Biochemist: Our starting design is a nanobody against the Kluyveromyces TPR repeat-containing protein associated with Hsp90.

Target: MNKFEEFKAKGNNCFKQGQYNEAVECYKEAIKQDPTNPVGYSNCAMALIKLDNFDSASQMCKRGLFYVNDTNDANKKIAEKLKWRLDVCTENMKDGLIPVEIFEVDKLPEQYRDL

Starting nanobody: QVQLVESGGGLVQAGDSLRLSCAASGRDTSRYPIGWFRQALGKEREFVAVIGGSDLIPYYTDSVKGRFTISRDNAKNTVYLQMNSLKPEDTAVYYCARLYGTSLLFYPEDYNYAYWGQGTQVTVSS

The predicted pose of the binder on its target:
Amino acid sequence: MNKFEEFKAKGNNCFKQGQYNEAVECYKEAIKQDPTNPVGYSNCAMALIKLDNFDSASQMCKRGLFYVNDTNDANKKIAEKLKWRLDVCTENMKDGLIPVEIFEVDKLPEQYRDL
Amino acid sequence: QVQLVESGGGLVQAGDSLRLSCAASGRDTSRYPIGWFRQALGKEREFVAVIGGSDLIPYYTDSVKGRFTISRDNAKNTVYLQMNSLKPEDTAVYYCARLYGTSLLFYPEDYNYAYWGQGTQVTVSS
């Protein structure tokens, strides 16, 4: 078993146990062994999604998509996974851009109210 | 926050019917697919059925096709699983879950679901 597959398998075991932080570290090691293999980025992104870390997950999706090529059915499926996961990240980051209310003046720190 | 609450489980005889309900609450729940998984004692959780948010297209695992029907009432924010011709092997805890994304492309895998109900027991005696 090559080093990429070894770290990927360790990451998968952590992921199945709900140990998502540990899974991320294993998948990052897998990426170091084979930096152009989109599978490492795809798996890392899913673990980051489980951690609600949508910003880092979106970065992993974009990096993985850079290395995807359309040479076989497996590469097509990994591209679909990365695109789907990127859309998940994008949707979950939008809600932080539109505030529901403006802060009340009375809740501002004292230095802003008395100046 | 999205919340899912299952109801309608119970003890029935083989050949009977039962309808499960999944009441969804929270922002934008009607846009997302909602599905059903089941877990029998000592087994892994398995996919049963899912229905799309806006397109309402259903998908089923092979063992329930023709017997189970998933439907959705967006006015009530509720997803239903009509289970007909029940068999003892349908005995399980049934969970409803909402997909992370609005596209159904990866619906069979439980790790792609963000929110889960508490589960409702269905027991089918022979």

How does it sit?

Structural biologist: All the structures and binding effects here are computed, not measured. With each chain numbered sequentially, the nanobody's CDR3 loop lies across the target's helices. Its L99, Y100, S103, F106 and N112 surround target W84, while its Y111 reaches target F15, M46 and K50. From CDR1, R31 pairs with target E91.

Biochemist: The first round makes L105G in CDR3, where the leucine rests against target E80. Is the variant worth pursuing for binding?

Structural biologist: No, it is predicted to bind worse. Glycine only grazes target W84, and the pose shifts. Binder T102 gains hydrogen bonds and packing with target E91, but the binder loses R31's salt bridge and Y100's contact with target W84. Glycine's flexibility may loosen the loop.

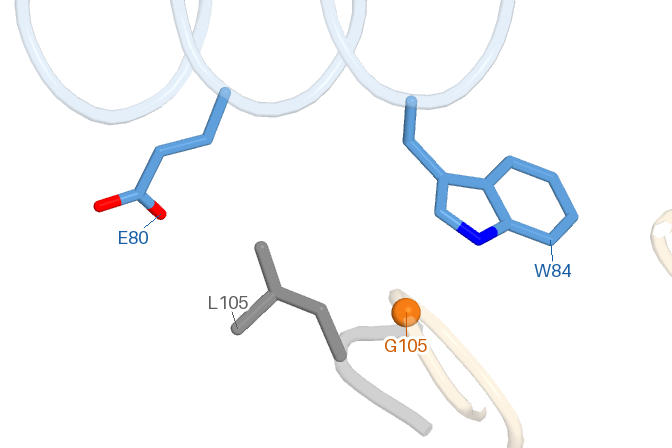
L105G near target E80 and W84, with the old side chain gray, the new residue orange and target residues blue. These views use one predicted model apiece and draw its polar contacts as dashes; the text follows the consensus of the predictions, so the two can differ.

Biochemist: Binder L99, in CDR3, leans on target W84. True or false: compared with the starting design, L99F changes binding very little.

Structural biologist: False; predicted binding deteriorates sharply. No reliable pose emerges, so I can only suggest that the larger ring fits poorly beside the tryptophan.

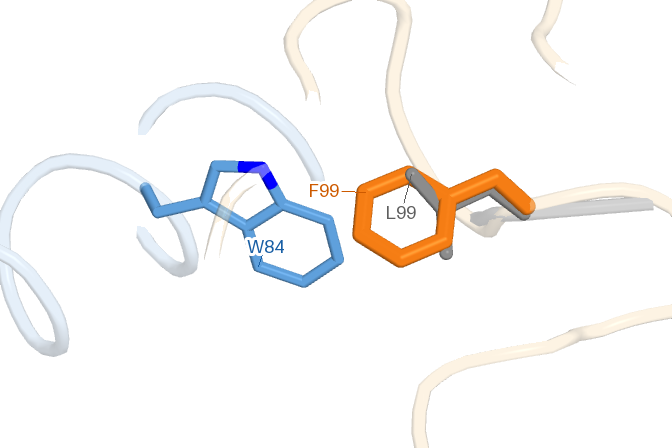
L99F laid onto the earlier design's pose, beside target W84.

Biochemist: Y113K replaces a CDR3 tyrosine that only brushes target K50. Is that a gain or a loss, in your view?

Structural biologist: Seemingly a large loss, and the prediction cannot place the nanobody with confidence. So faint a contact hardly explains it. Lysine might repel target K50, or the ring might support the loop.

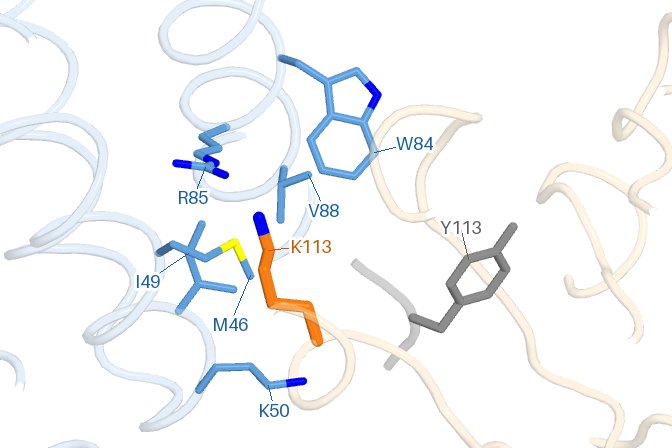
Y113K laid onto the earlier design's pose, with target residues including K50, W84 and R85.

Biochemist: In CDR1, R31 forms a salt bridge with target E91. Is binding gained or reduced with R31P?

Structural biologist: Greatly reduced in the prediction, with no dependable pose. Proline has no charge to offer the glutamate and restricts the backbone, and either could matter. We keep the starting design.

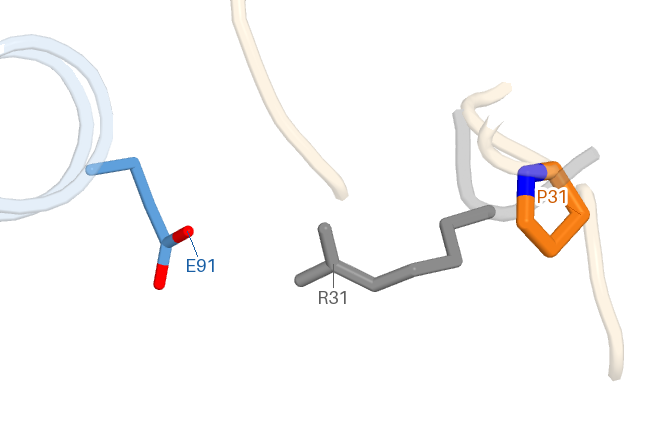
R31P laid onto the earlier design's pose, near target E91.

Biochemist: L104P changes a CDR3 leucine with no consistent target contact. Is this variant worth pursuing?

Structural biologist: Yes, it is predicted to bind better, and becomes the best design so far. Proline has no consistent contact either, so contacts don't explain the gain. It may steady the loop in a suitable shape.

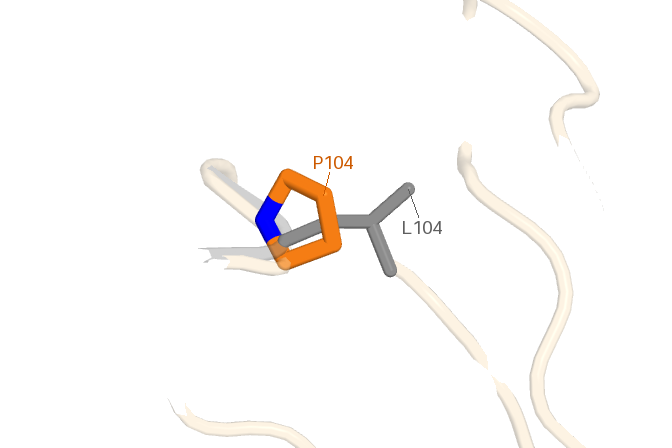
L104P, with no target residue close enough to be drawn.

Biochemist: Next door, binder S103 makes a backbone hydrogen bond to target W84. True or false: adding S103R changes binding very little.

Structural biologist: False; modelled binding improves. Arginine keeps that bond, lies against target W84 and forms a salt bridge with target D87. The tryptophan also gains contact with binder L105 and loses it with binder Y100. Arginine's long stem and charged tip probably suit a ring with an acid nearby. We carry S103R forward with L104P.

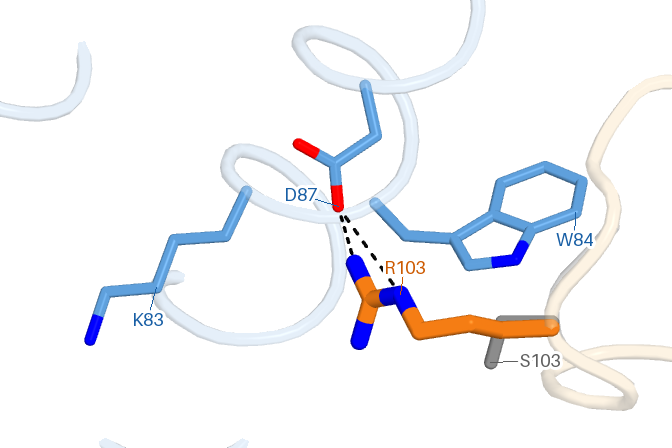
S103R with target K83, W84 and D87, the old binder laid onto the new pose.

Biochemist: Y115, at the end of CDR3, has no steady hold on the target. Would you call Y115E a gain or a loss?

Structural biologist: Apparently a heavy loss in predicted binding, with the pose left uncertain. Contacts offer no explanation. Perhaps the tyrosine braces the base of the loop in a way a charged glutamate cannot.

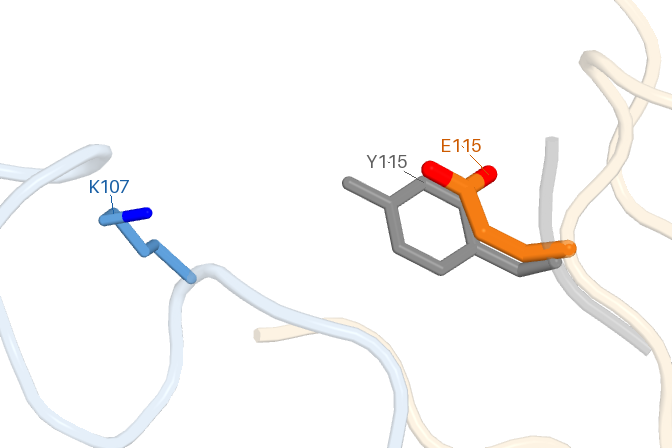
Y115E laid onto the earlier design's pose, with target K107.

Biochemist: F106 in CDR3 nestles against target E80, K81 and W84. Is binding gained or reduced with F106A?

Structural biologist: Reduced, by a wide computed margin. Alanine makes no lasting contact and the nanobody shifts. Its T102 gains a backbone hydrogen bond to target E91, and its R103 a salt bridge with target E80. These apparently cannot replace a ring covering the tryptophan and the neighbouring carbon chains.

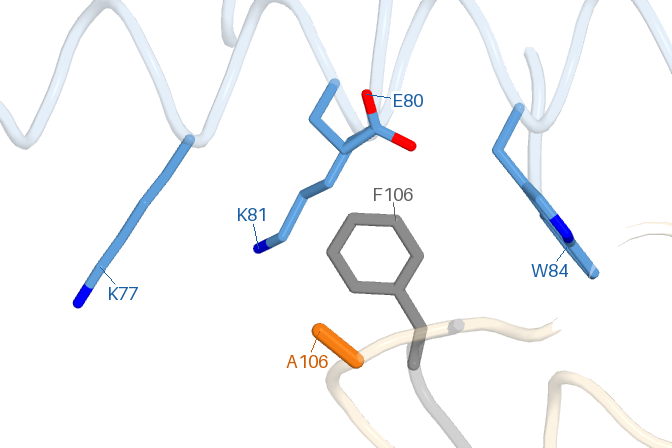
F106A with target K77, E80, K81 and W84.

Biochemist: In the best design so far, CDR3's Y100 covers target M46, I49, K50 and V88. Is Y100I worth pursuing?

Structural biologist: No, it is expected to bind far worse. Isoleucine touches target M46, W84 and V88 but misses I49 and K50, and binder Y111 loses target M46. A short, branched side chain probably cannot span this patch, however hydrophobic it is.

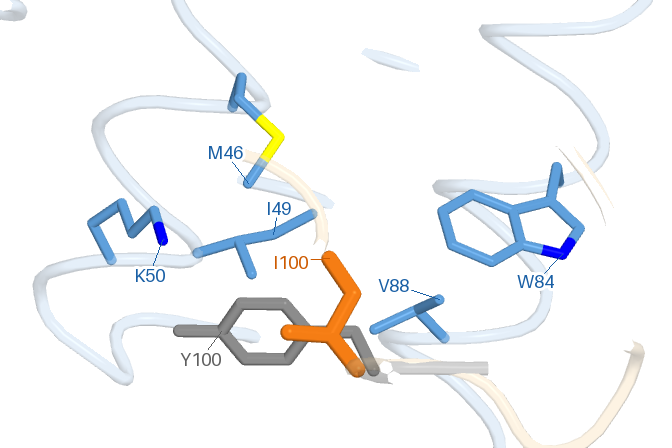
Y100I with target M46, I49, K50, W84 and V88.

Biochemist: N112 in CDR3 sits against target W84. True or false: N112Q makes very little difference to binding.

Structural biologist: False; computed binding falls steeply, and no convincing pose remains. Glutamine keeps the amide but carries it one carbon farther out, which may spoil a close fit.

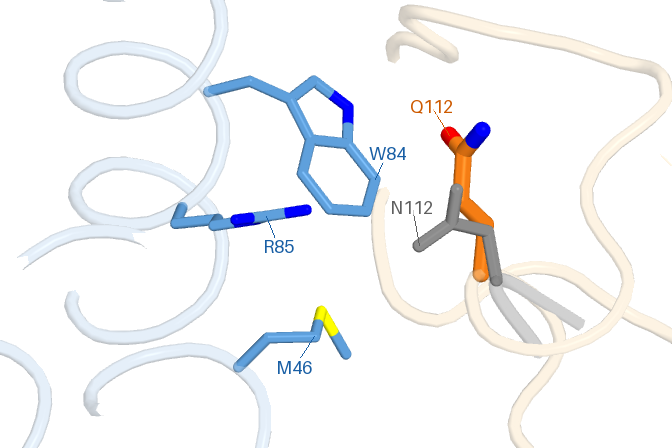
N112Q with target M46, W84 and R85.

Biochemist: Binder L105 now touches target E80 and W84. Do you read L105F as a gain or a loss?

Structural biologist: A large loss, going by the prediction. Phenylalanine contacts target E80, K81 and W84, and binder T102 gains a backbone hydrogen bond to target E91. However, binder F106 loses target K81 and W84, so the new ring seems to displace its neighbour. Taken with the glycine result, this suggests that leucine's intermediate size suits the position.

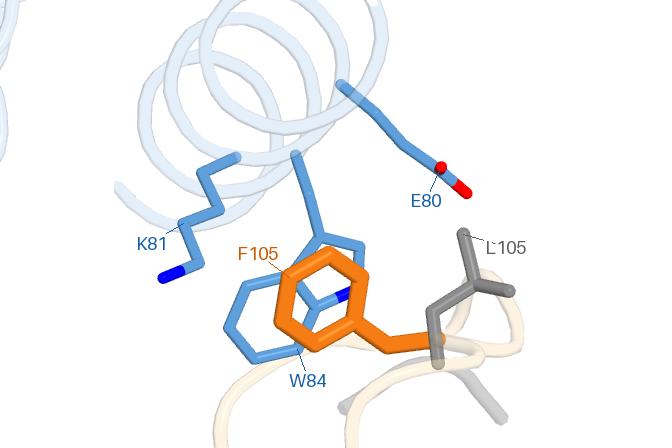
L105F with target E80, K81 and W84.

Biochemist: This round makes N112S, shortening the binder side chain that meets target W84. Is binding gained or reduced?

Structural biologist: Strongly reduced, as modelled. Serine scarcely reaches the tryptophan. With both longer and shorter polar replacements faring badly, asparagine's particular length and shape probably matter.

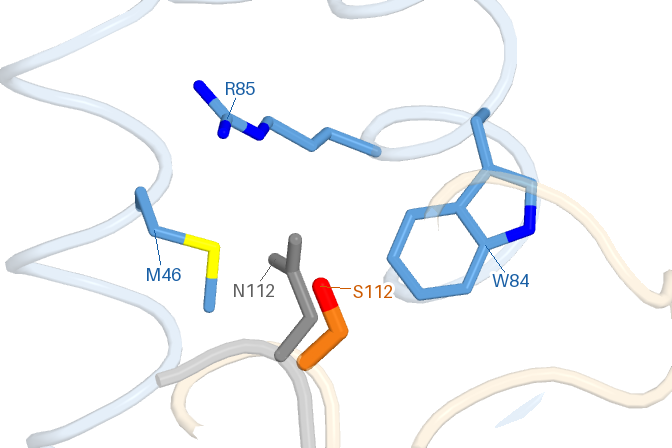
N112S with target M46, W84 and R85.

Biochemist: Binder L99 still rests on target W84. Is L99F worth pursuing with S103R and L104P in place?

Structural biologist: No, predicted binding is far worse than for the best design so far. This time phenylalanine does settle against the tryptophan, so the contacts don't explain the drop. Its bulk may strain the surrounding loop.

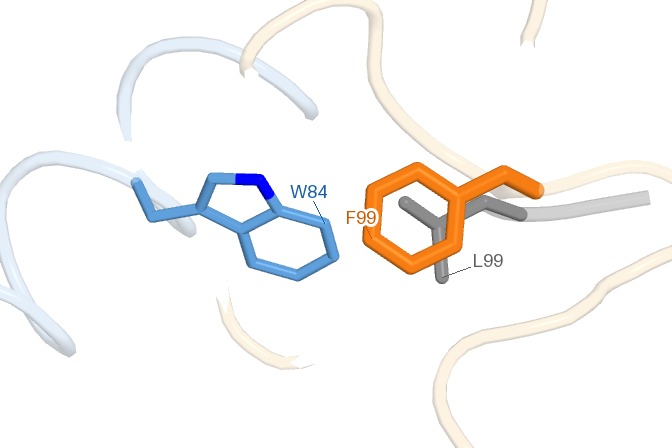
L99F beside target W84.

Biochemist: Y100R replaces the binder tyrosine spanning target M46, I49, K50 and V88. True or false: this substitution changes binding very little.

Structural biologist: False; predicted binding worsens greatly, without a trustworthy pose. Arginine has reach, but would bring positive charge to a mostly nonpolar patch beside a lysine. Like isoleucine, it lacks the broad aromatic face this patch seems to prefer.

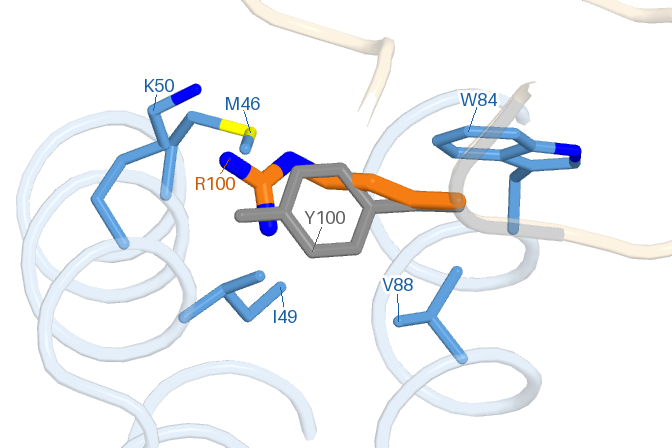
Y100R laid onto the earlier design's pose, with target M46, I49, K50, W84 and V88.

Biochemist: L99V puts a smaller side chain where the binder's leucine meets target W84. Is it a gain or a loss?

Structural biologist: Seemingly a large loss in computed binding. Valine still touches the tryptophan, but the pose moves. Binder T102 gains a backbone hydrogen bond to target E91, and binder Y107 meets target W84. Meanwhile, binder R103 loses its backbone bond to that tryptophan, and binder F106 leaves target E80 and K81. Leucine may seat the loop better than either valine or phenylalanine.

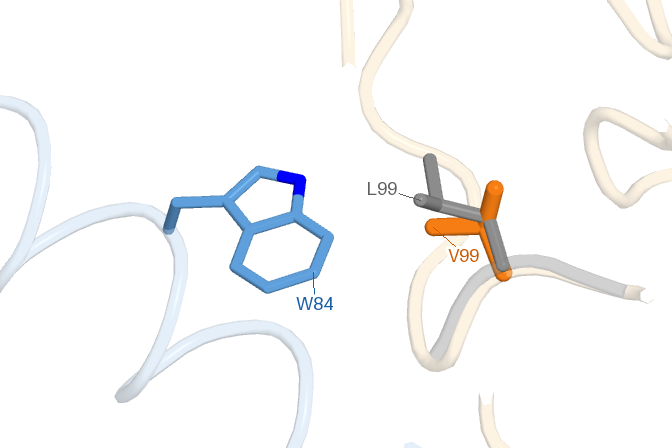
L99V beside target W84.

Biochemist: Which design is best overall?

Structural biologist: The one carrying S103R and L104P. It is predicted to bind far better than the start, with a confidently modelled interface.

Final nanobody: QVQLVESGGGLVQAGDSLRLSCAASGRDTSRYPIGWFRQALGKEREFVAVIGGSDLIPYYTDSVKGRFTISRDNAKNTVYLQMNSLKPEDTAVYYCARLYGTRPLFYPEDYNYAYWGQGTQVTVSS

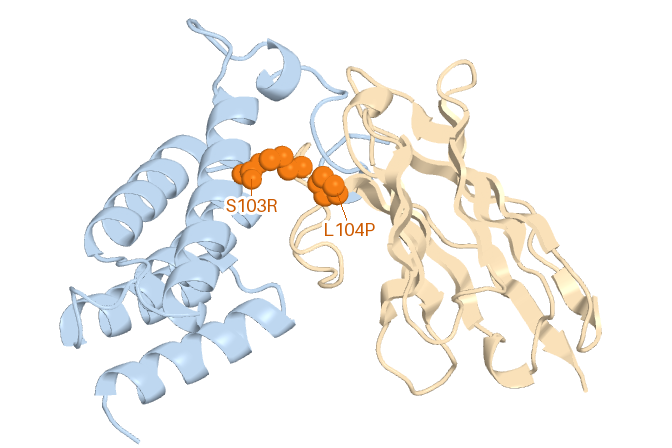
The whole final complex, with the target pale blue, the binder pale orange and the side chains changed by S103R and L104P as orange spheres.

Biochemist: So what does this target want from a binder?

Structural biologist: The predictions favor a CDR3 fitted closely around target W84, with leucines at binder positions 99 and 105, phenylalanine at 106 and asparagine at 112. They favor binder Y100 across target M46, I49, K50 and V88, and proline at 104, possibly for loop shape. Arginines at binder positions 31 and 103 meet target E91 and D87, respectively. Binder Y111 also contributes contacts, though no substitution tests it.

They disfavor resizing the binder's side chains at 99, 105, 106 and 112, removing the ring at 100, or placing proline at 31. They also argue against Y113K and Y115E, which put charges in place of binder tyrosines: a residue with little target contact is not necessarily free to change.